Antibody variants against the REM-1 domain of zebrafish protein kinase N2

Our target is the REM-1 domain of serine/threonine-protein kinase N2 from Danio rerio. The site is a helical surface where methionines and other nonpolar residues lie among polar and charged ones.

Here is the target: DTPKSETRMSTNSNRLAALKKQADIELKVKQGAEDMIQMYSNGSSKDRKLLAAAQQMLQDSKTKIEFIRMQILKASQTSEI

And here is our starting antibody Fv: VH: QVQLQESGPGLVKPSETLSLTCTVSGFSVGVAILHWVRQAPGKGLEWLGVIFHKGHTFYNTPFTSRLTISVDTSKNQFSLKLSSVTAADTAVYYCARTQRGPLDHWGQGTLVTVSS VL: EIVLTQSPDFQSVTPKEKVTITCRASQSVSSNLHWYQQKPDQSPKLLIKHASTLQSGIPSRFSGSGSGTDFTLTINSLEAEDAATYYCQQSNSAPLTFGQGTKLEIK

Computed backbone of the complex, before any changes:
């Protein structure tokens, strides 16, 4: 059994916590892509396909982070009402 | 709390495949950057390779034909397979995590001996 | 591949003294140089990251300096628990490489 949410504030608080966790996860994905780009850009082991994949992962991560942060903002503004 | 723990057989016969698993807690392998490093008895540290999220890997040059690193997100584990082993592959094997370069968390290590 | 050469290979030191260990890179690694301590039968422990940033939980007697090719780890009042082998490691480019190690013993 999960506890029932008794108020909008409790339900919105759970949503905010989930969104913040999702943002933290995606930030780590972004940092991994940045590390990969650094290692392959600076080294003698240049793999054009790997570098392109890492660059795409970075761009995708940035887009996801922006979206999640906008959802957090919306949820935070709803709570203040 | 972040923890990594290596497991696998401690004795492997020459020409066979060395297979190790790193079980992690306190973070998800699906979004982490994970390394294998080894240390022959009495010797220094040798970097074997790295796996990035979505399964991209980079292996140190001597190991490119023999090494496979993989991840199992459902078990929160990542693994190492090193084929065609010889006595030169006898070492303590470490799994480790990085963020932006340094290996900030290490497993306790597991000794693998390659012997007939 | 970037070769890291540490100096000295071995040093026997008295408690309370200042200890300096150097790491020279065969080409520039910018500030992507990290230091580890490894005690017998233990895994390495991160001490200093990015040349000079002290890792959380590490005593302030440890410090690091340098950039490019020349780096220094300093222990400013050696304690008995600091007897260990110390490694530098670069993350500027793949493959990642370690120095050969510097073993410190207590007199």
């Amino acid at each position: 059994d999960t506890p029932k949410s008794e108020t909008r504030m409790s339900t919105n608080s759970n949503r905010l916590a989930a969104l913040k966790k999702q943002a933290d996860i995606e930030l780590k994905v972004k940092q991994g892509a940045e590390d990969m780009i650094q290692m392959y850009s600076n080294g003698s082991s240049k793999d054009r396909k790997l570098l392109a994949a890492a660059q795409q992962m970075l761009q995708d991560s940035k887009t996801k982070i922006e979206f999640i942060r906008m959802q957090i903002l919306k949820a935070s503004q709803t709570s203040e009402i | 709390q972040v923890q990594l723990q290596e497991s696998g057989p401690g004795l492997v016969k020459p020409s066979e495949t060395l297979s190790l698993t790193c079980t992690v807690s306190g973070f998800s392998v699906g979004v982490a950057i994970l390394h294998w490093v080894r240390q022959a008895p009495g010797k220094g540290l040798e970097w074997l390779g790295v796996i990035f999220h979505k399964g991209h890997t980079f292996y140190n040059t001597p190991f490119t034909s023999r090494l496979t690193i993989s991840v199992d997100t459902s078990k929160n584990q990542f693994s190492l397979k090193l084929s065609s082993v010889t006595a030169a592959d006898t070492a303590v094997y470490y799994c480790a995590r990085t963020q932006r370069g340094p290996l900030d968390h290490w497993g306790q290590g597991t000794l693998v001996t390659v012997s007939s | 591949e970037i070769v890291l050469t540490q100096s000295p290979d071995f040093q026997s030191v008295t408690p309370k003294e200042k200890v300096t260990i150097t790491c020279r890179a065969s080409q520039s690694v910018s500030s992507n140089l990290h230091w580890y301590q490894q005690k017998p039968d233990q895994s390495p422990k991160l001490l200093i990251k990015h040349a000079s940033t002290l890792q959380s939980g590490i005593p302030s007697r440890f410090s690091g300096s340098g950039s490019g090719t020349d780096f220094t780890l300093t222990i400013n009042s050696l304690e008995a628990e600091d007897a260990a082998t110390y490694y530098c490691q670069q993350s500027n480019s793949a493959p990642l490489t370690f120095g050969q190690g510097t073993k410190l013993e207590i007199k």

Numbering runs sequentially along each chain. Every structure and every change in binding here is computed, and none is measured. We compare each mutant with the incumbent, the best design so far.

Mutant 1. We evaluate light-chain L96->M in CDR-L3, which neither helps nor hurts predicted binding. Leucine and methionine both rest against target M39, so either nonpolar side chain seems adequate. Leucine stays.

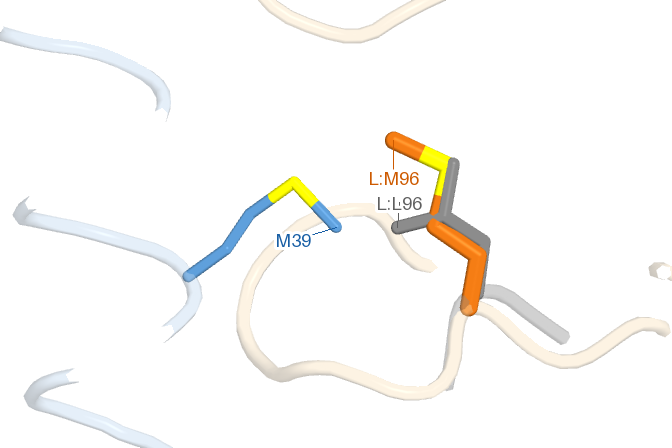
Light-chain L96->M beside target M39, with the old side chain gray, the new one orange and the target blue. Only one of the repeated predictions is pictured each time, with dashes for its possible hydrogen bonds; only those that persist from model to model count as bonds in the text.

Mutant 2. Under heavy-chain R100->Y in CDR-H3, predicted binding is far worse. Arginine forms salt bridges with target E34 and D35, which a neutral ring cannot do. Lost charge may contribute, but the tyrosine cannot be placed reliably, so the cause is uncertain. We keep arginine.

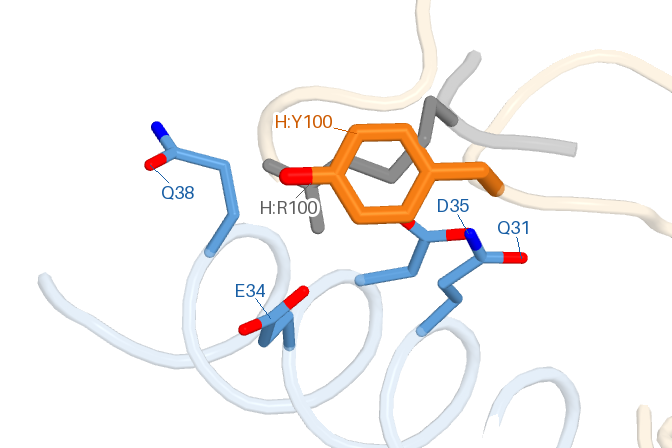
Heavy-chain R100->Y with target Q31, E34, D35 and Q38.

Mutant 3. With heavy-chain I33->N introduced in CDR-H1, computed affinity holds steady. Isoleucine lies against target G32 and D35; asparagine stays on G32 and hydrogen-bonds to its backbone. Heavy-chain R100 loses its salt bridges, so either new contacts compensate or those bridges are dispensable. The incumbent stands.

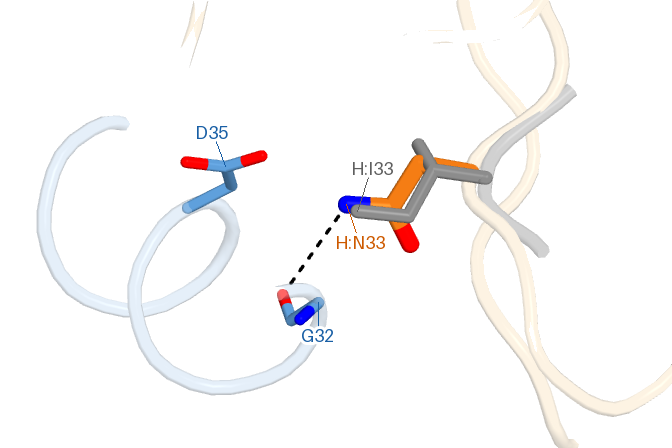
Heavy-chain I33->N with target G32 and D35.

Mutant 4. Once heavy-chain H56->I and F58->G are made in CDR-H2, the binder is expected to grip far more tightly than the incumbent. Histidine touches target M36 and M57, whereas isoleucine meets L50, A53 and M57, a nonpolar patch that suits it. Glycine gives up the ring that leans on target Y40. Nearby, heavy-chain I33 and V50 gain contact with target M36, and heavy-chain F52 with target A33. Perhaps shedding bulk lets the loop settle, though we cannot credit either swap alone. Both go forward.

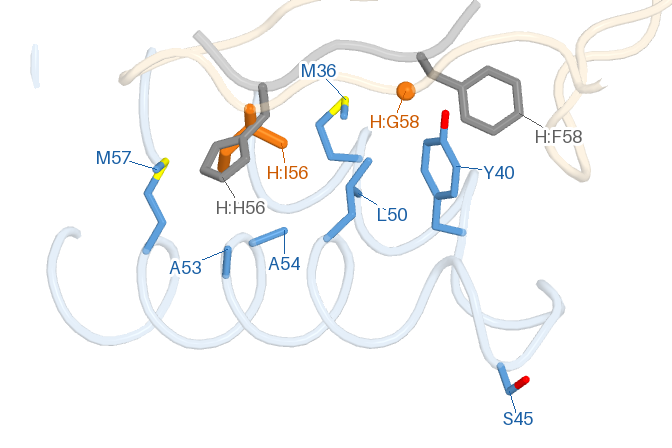
Heavy-chain H56->I and F58->G with target M36, Y40, L50, A53 and M57.

Mutant 5. With light-chain N32->Y in CDR-L1, the modelled association seems to hold. Asparagine only grazes target Q38, while tyrosine lies against it. The added contact brings no clear benefit, so asparagine remains.

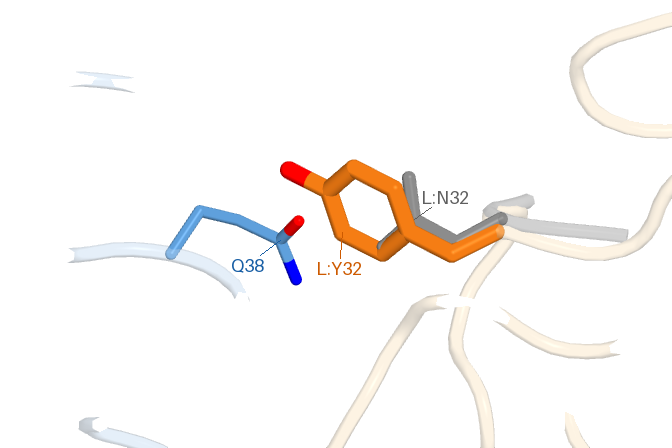
Light-chain N32->Y beside target Q38.

Mutant 6. The heavy-chain I33->R variant looks, in prediction, neither better nor worse than the incumbent. Arginine preserves contact with target G32, D35 and M36 and adds a salt bridge to D35. Heavy-chain R100, however, loses its backbone hydrogen bond to that aspartate, which may cancel the gain. We leave this swap behind.

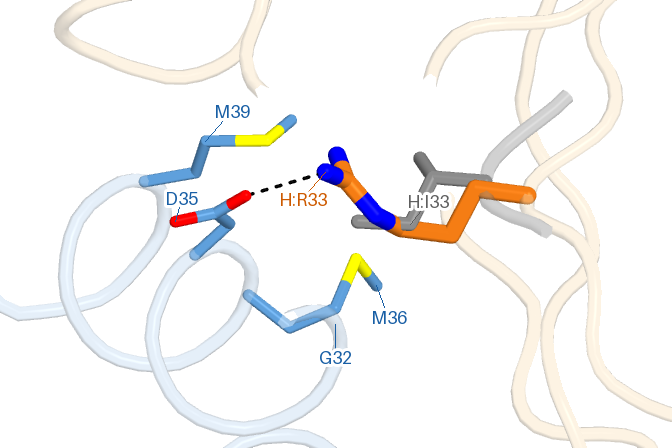
Heavy-chain I33->R with target G32, D35, M36 and M39.

Mutant 7. We evaluate heavy-chain F52->Y in CDR-H2, which hurts predicted binding. Phenylalanine nestles among target G32, A33, M36 and M57. Tyrosine retains only M36 of these and reaches toward target Y40. The likely reason is that this snug, nonpolar spot cannot accommodate a hydroxyl, forcing the ring to move. Phenylalanine stays.

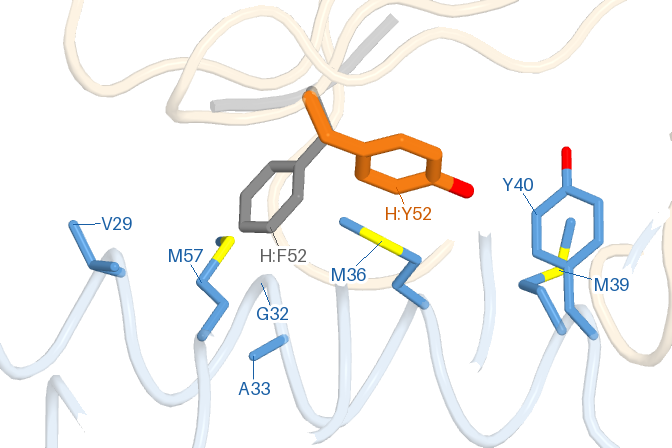
Heavy-chain F52->Y with target G32, A33, M36, Y40 and M57.

Mutant 8. Under heavy-chain K54->L and I56->L in CDR-H2, computed binding is essentially unaffected. Leucine at 54 still touches target M57 and removes a positive charge near target K64. Leucine at 56 covers the same patch as isoleucine, plus target A54. Both changes sound favorable, so the contacts do not explain the tie. Neither is kept.

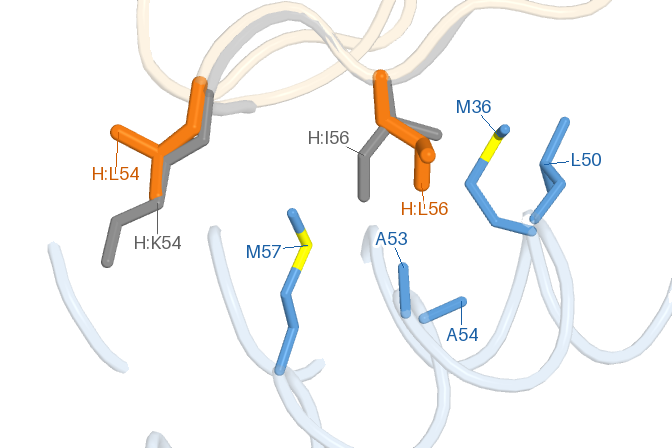
Heavy-chain K54->L and I56->L with target L50, A53, A54 and M57.

Mutant 9. With heavy-chain H53->A introduced in CDR-H2, predicted affinity holds steady. Histidine spans target V29 and M57, while alanine reaches only M57, suggesting that the ring contributes little overall. The incumbent keeps its histidine.

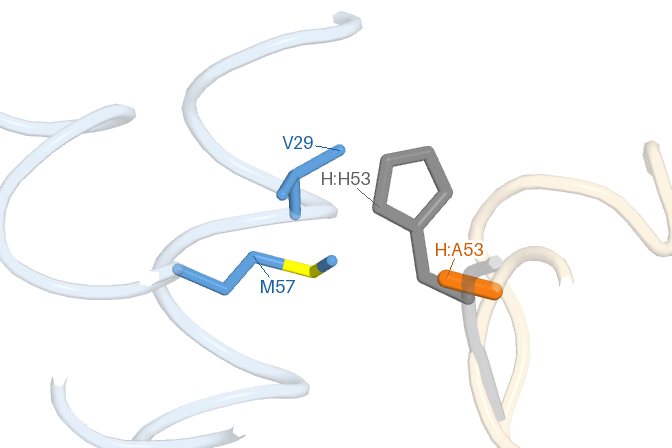
Heavy-chain H53->A with target V29 and M57.

Mutant 10. Once heavy-chain I33->V is made, the binder is expected to grip slightly more tightly. Valine stays against target G32 and M36 but lets go of D35. That aspartate now meets heavy-chain T98 and hydrogen-bonds to the backbone of heavy-chain G101, so trimming a methyl group may make room for CDR-H3. Valine joins the incumbent.

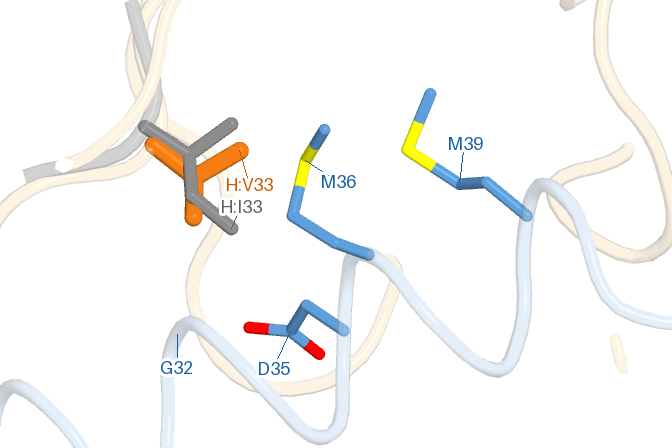
Heavy-chain I33->V with target G32, D35, M36 and M39.

Mutant 11. With heavy-chain H53->F, the modelled association probably deteriorates. Both rings touch target V29 and M57, and although heavy-chain R100 loses some contact with target Q31, the contacts offer no clear explanation. We retain histidine.

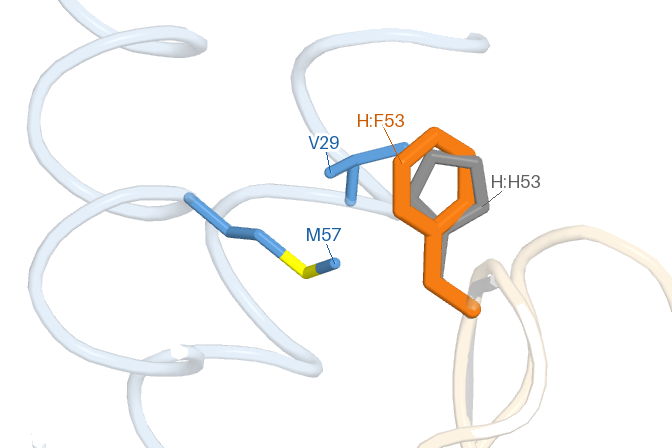
Heavy-chain H53->F with target V29 and M57.

Mutant 12. The light-chain N32->Y variant, now built on the current incumbent, looks like neither a better nor a worse binder in prediction. Tyrosine both rests on target Q38 and hydrogen-bonds to it, where asparagine hardly reaches. Meanwhile heavy-chain V50 loses target M39, possibly offsetting the gain. Asparagine again stays.

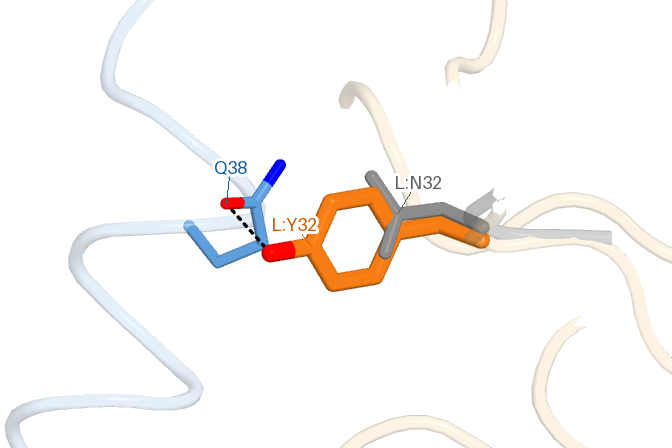
Light-chain N32->Y beside target Q38.

Mutant 13. We evaluate heavy-chain T98->M in CDR-H3, which slightly helps predicted binding. Threonine touches target D35; methionine keeps that contact and extends to target M39, which heavy-chain framework residue W47 now also meets. A longer, flexible, nonpolar side chain plausibly buries that target methionine more fully. We carry the swap forward.

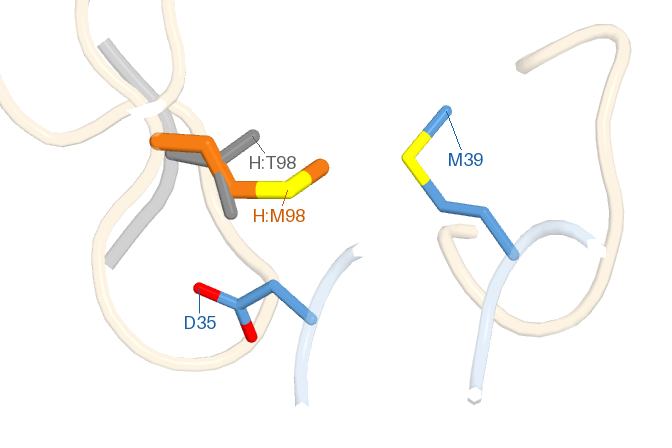
Heavy-chain T98->M with target D35 and M39.

Mutant 14. Under heavy-chain G58->D, computed binding is about the same. Glycine scarcely brushes target Y40 and L50, while aspartate contacts both and hydrogen-bonds to Y40. It also brings negative charge near target D47, and that repulsion may cancel the benefit. Glycine remains.

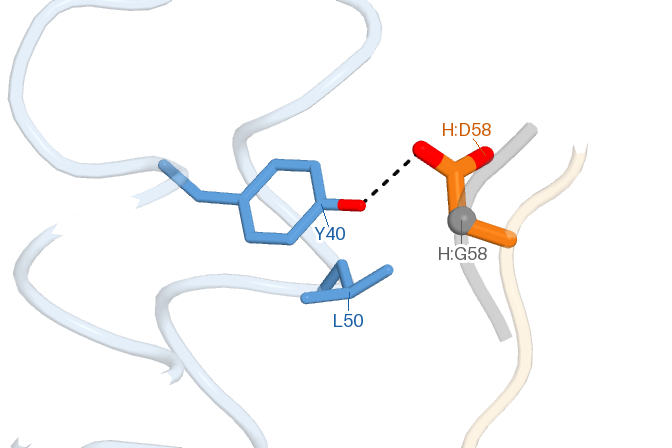
Heavy-chain G58->D with target Y40 and L50.

Mutant 15. With heavy-chain Q99->Y in CDR-H3 and light-chain A94->M in CDR-L3 introduced, predicted affinity falls sharply. Tyrosine, like glutamine, hydrogen-bonds to target Q31. Methionine preserves alanine's backbone hydrogen bond to target M39 and its contacts with M39 and Y40. Farther off, heavy-chain H53 loses target V29 and heavy-chain I56 loses target L50, though other contacts form. Added bulk may shift the antibody, but we cannot single out either swap. Both are dropped.

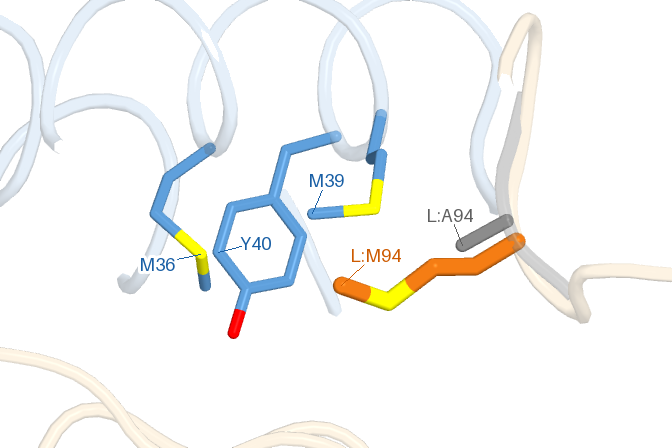
Light-chain A94->M with target M36, M39 and Y40.

Our best design carries heavy-chain I33->V, H56->I, F58->G and T98->M, and is predicted to bind far better than the start.

Here is its sequence: VH: QVQLQESGPGLVKPSETLSLTCTVSGFSVGVAVLHWVRQAPGKGLEWLGVIFHKGITGYNTPFTSRLTISVDTSKNQFSLKLSSVTAADTAVYYCARMQRGPLDHWGQGTLVTVSS VL: EIVLTQSPDFQSVTPKEKVTITCRASQSVSSNLHWYQQKPDQSPKLLIKHASTLQSGIPSRFSGSGSGTDFTLTINSLEAEDAATYYCQQSNSAPLTFGQGTKLEIK

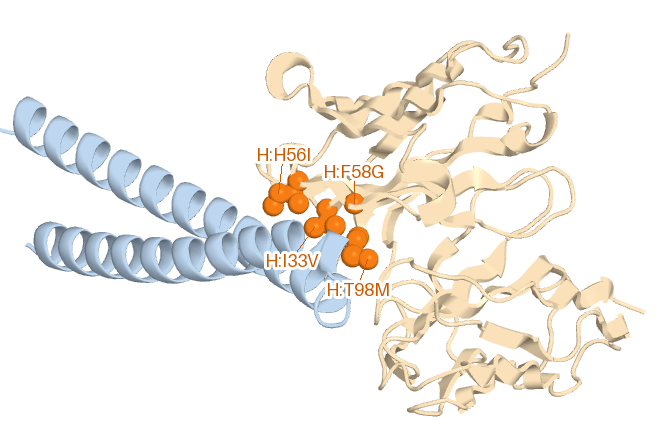
The final complex, with the target pale blue, the binder pale orange and side chains that differ from the start as orange spheres.

So what does this target want? The predictions favor close nonpolar cover for its M36, M39 and M57. On the heavy chain, that means phenylalanine at 52 and an aliphatic residue at 56 paired with glycine at 58, where aspartate is also tolerated. Valine at 33 and methionine at 98 each add a little. On the light chain, leucine or methionine serves at 96.

For the target's polar stretch around Q31 and D35, the predictions favor keeping heavy-chain Q99 and R100. They argue against tyrosine at heavy-chain 52 or 100, against pairing heavy-chain Y99 with light-chain M94, and probably against phenylalanine at heavy-chain 53. An extra hydrogen bond or salt bridge often leaves predicted binding unchanged, so the fit of the whole surface appears to matter more.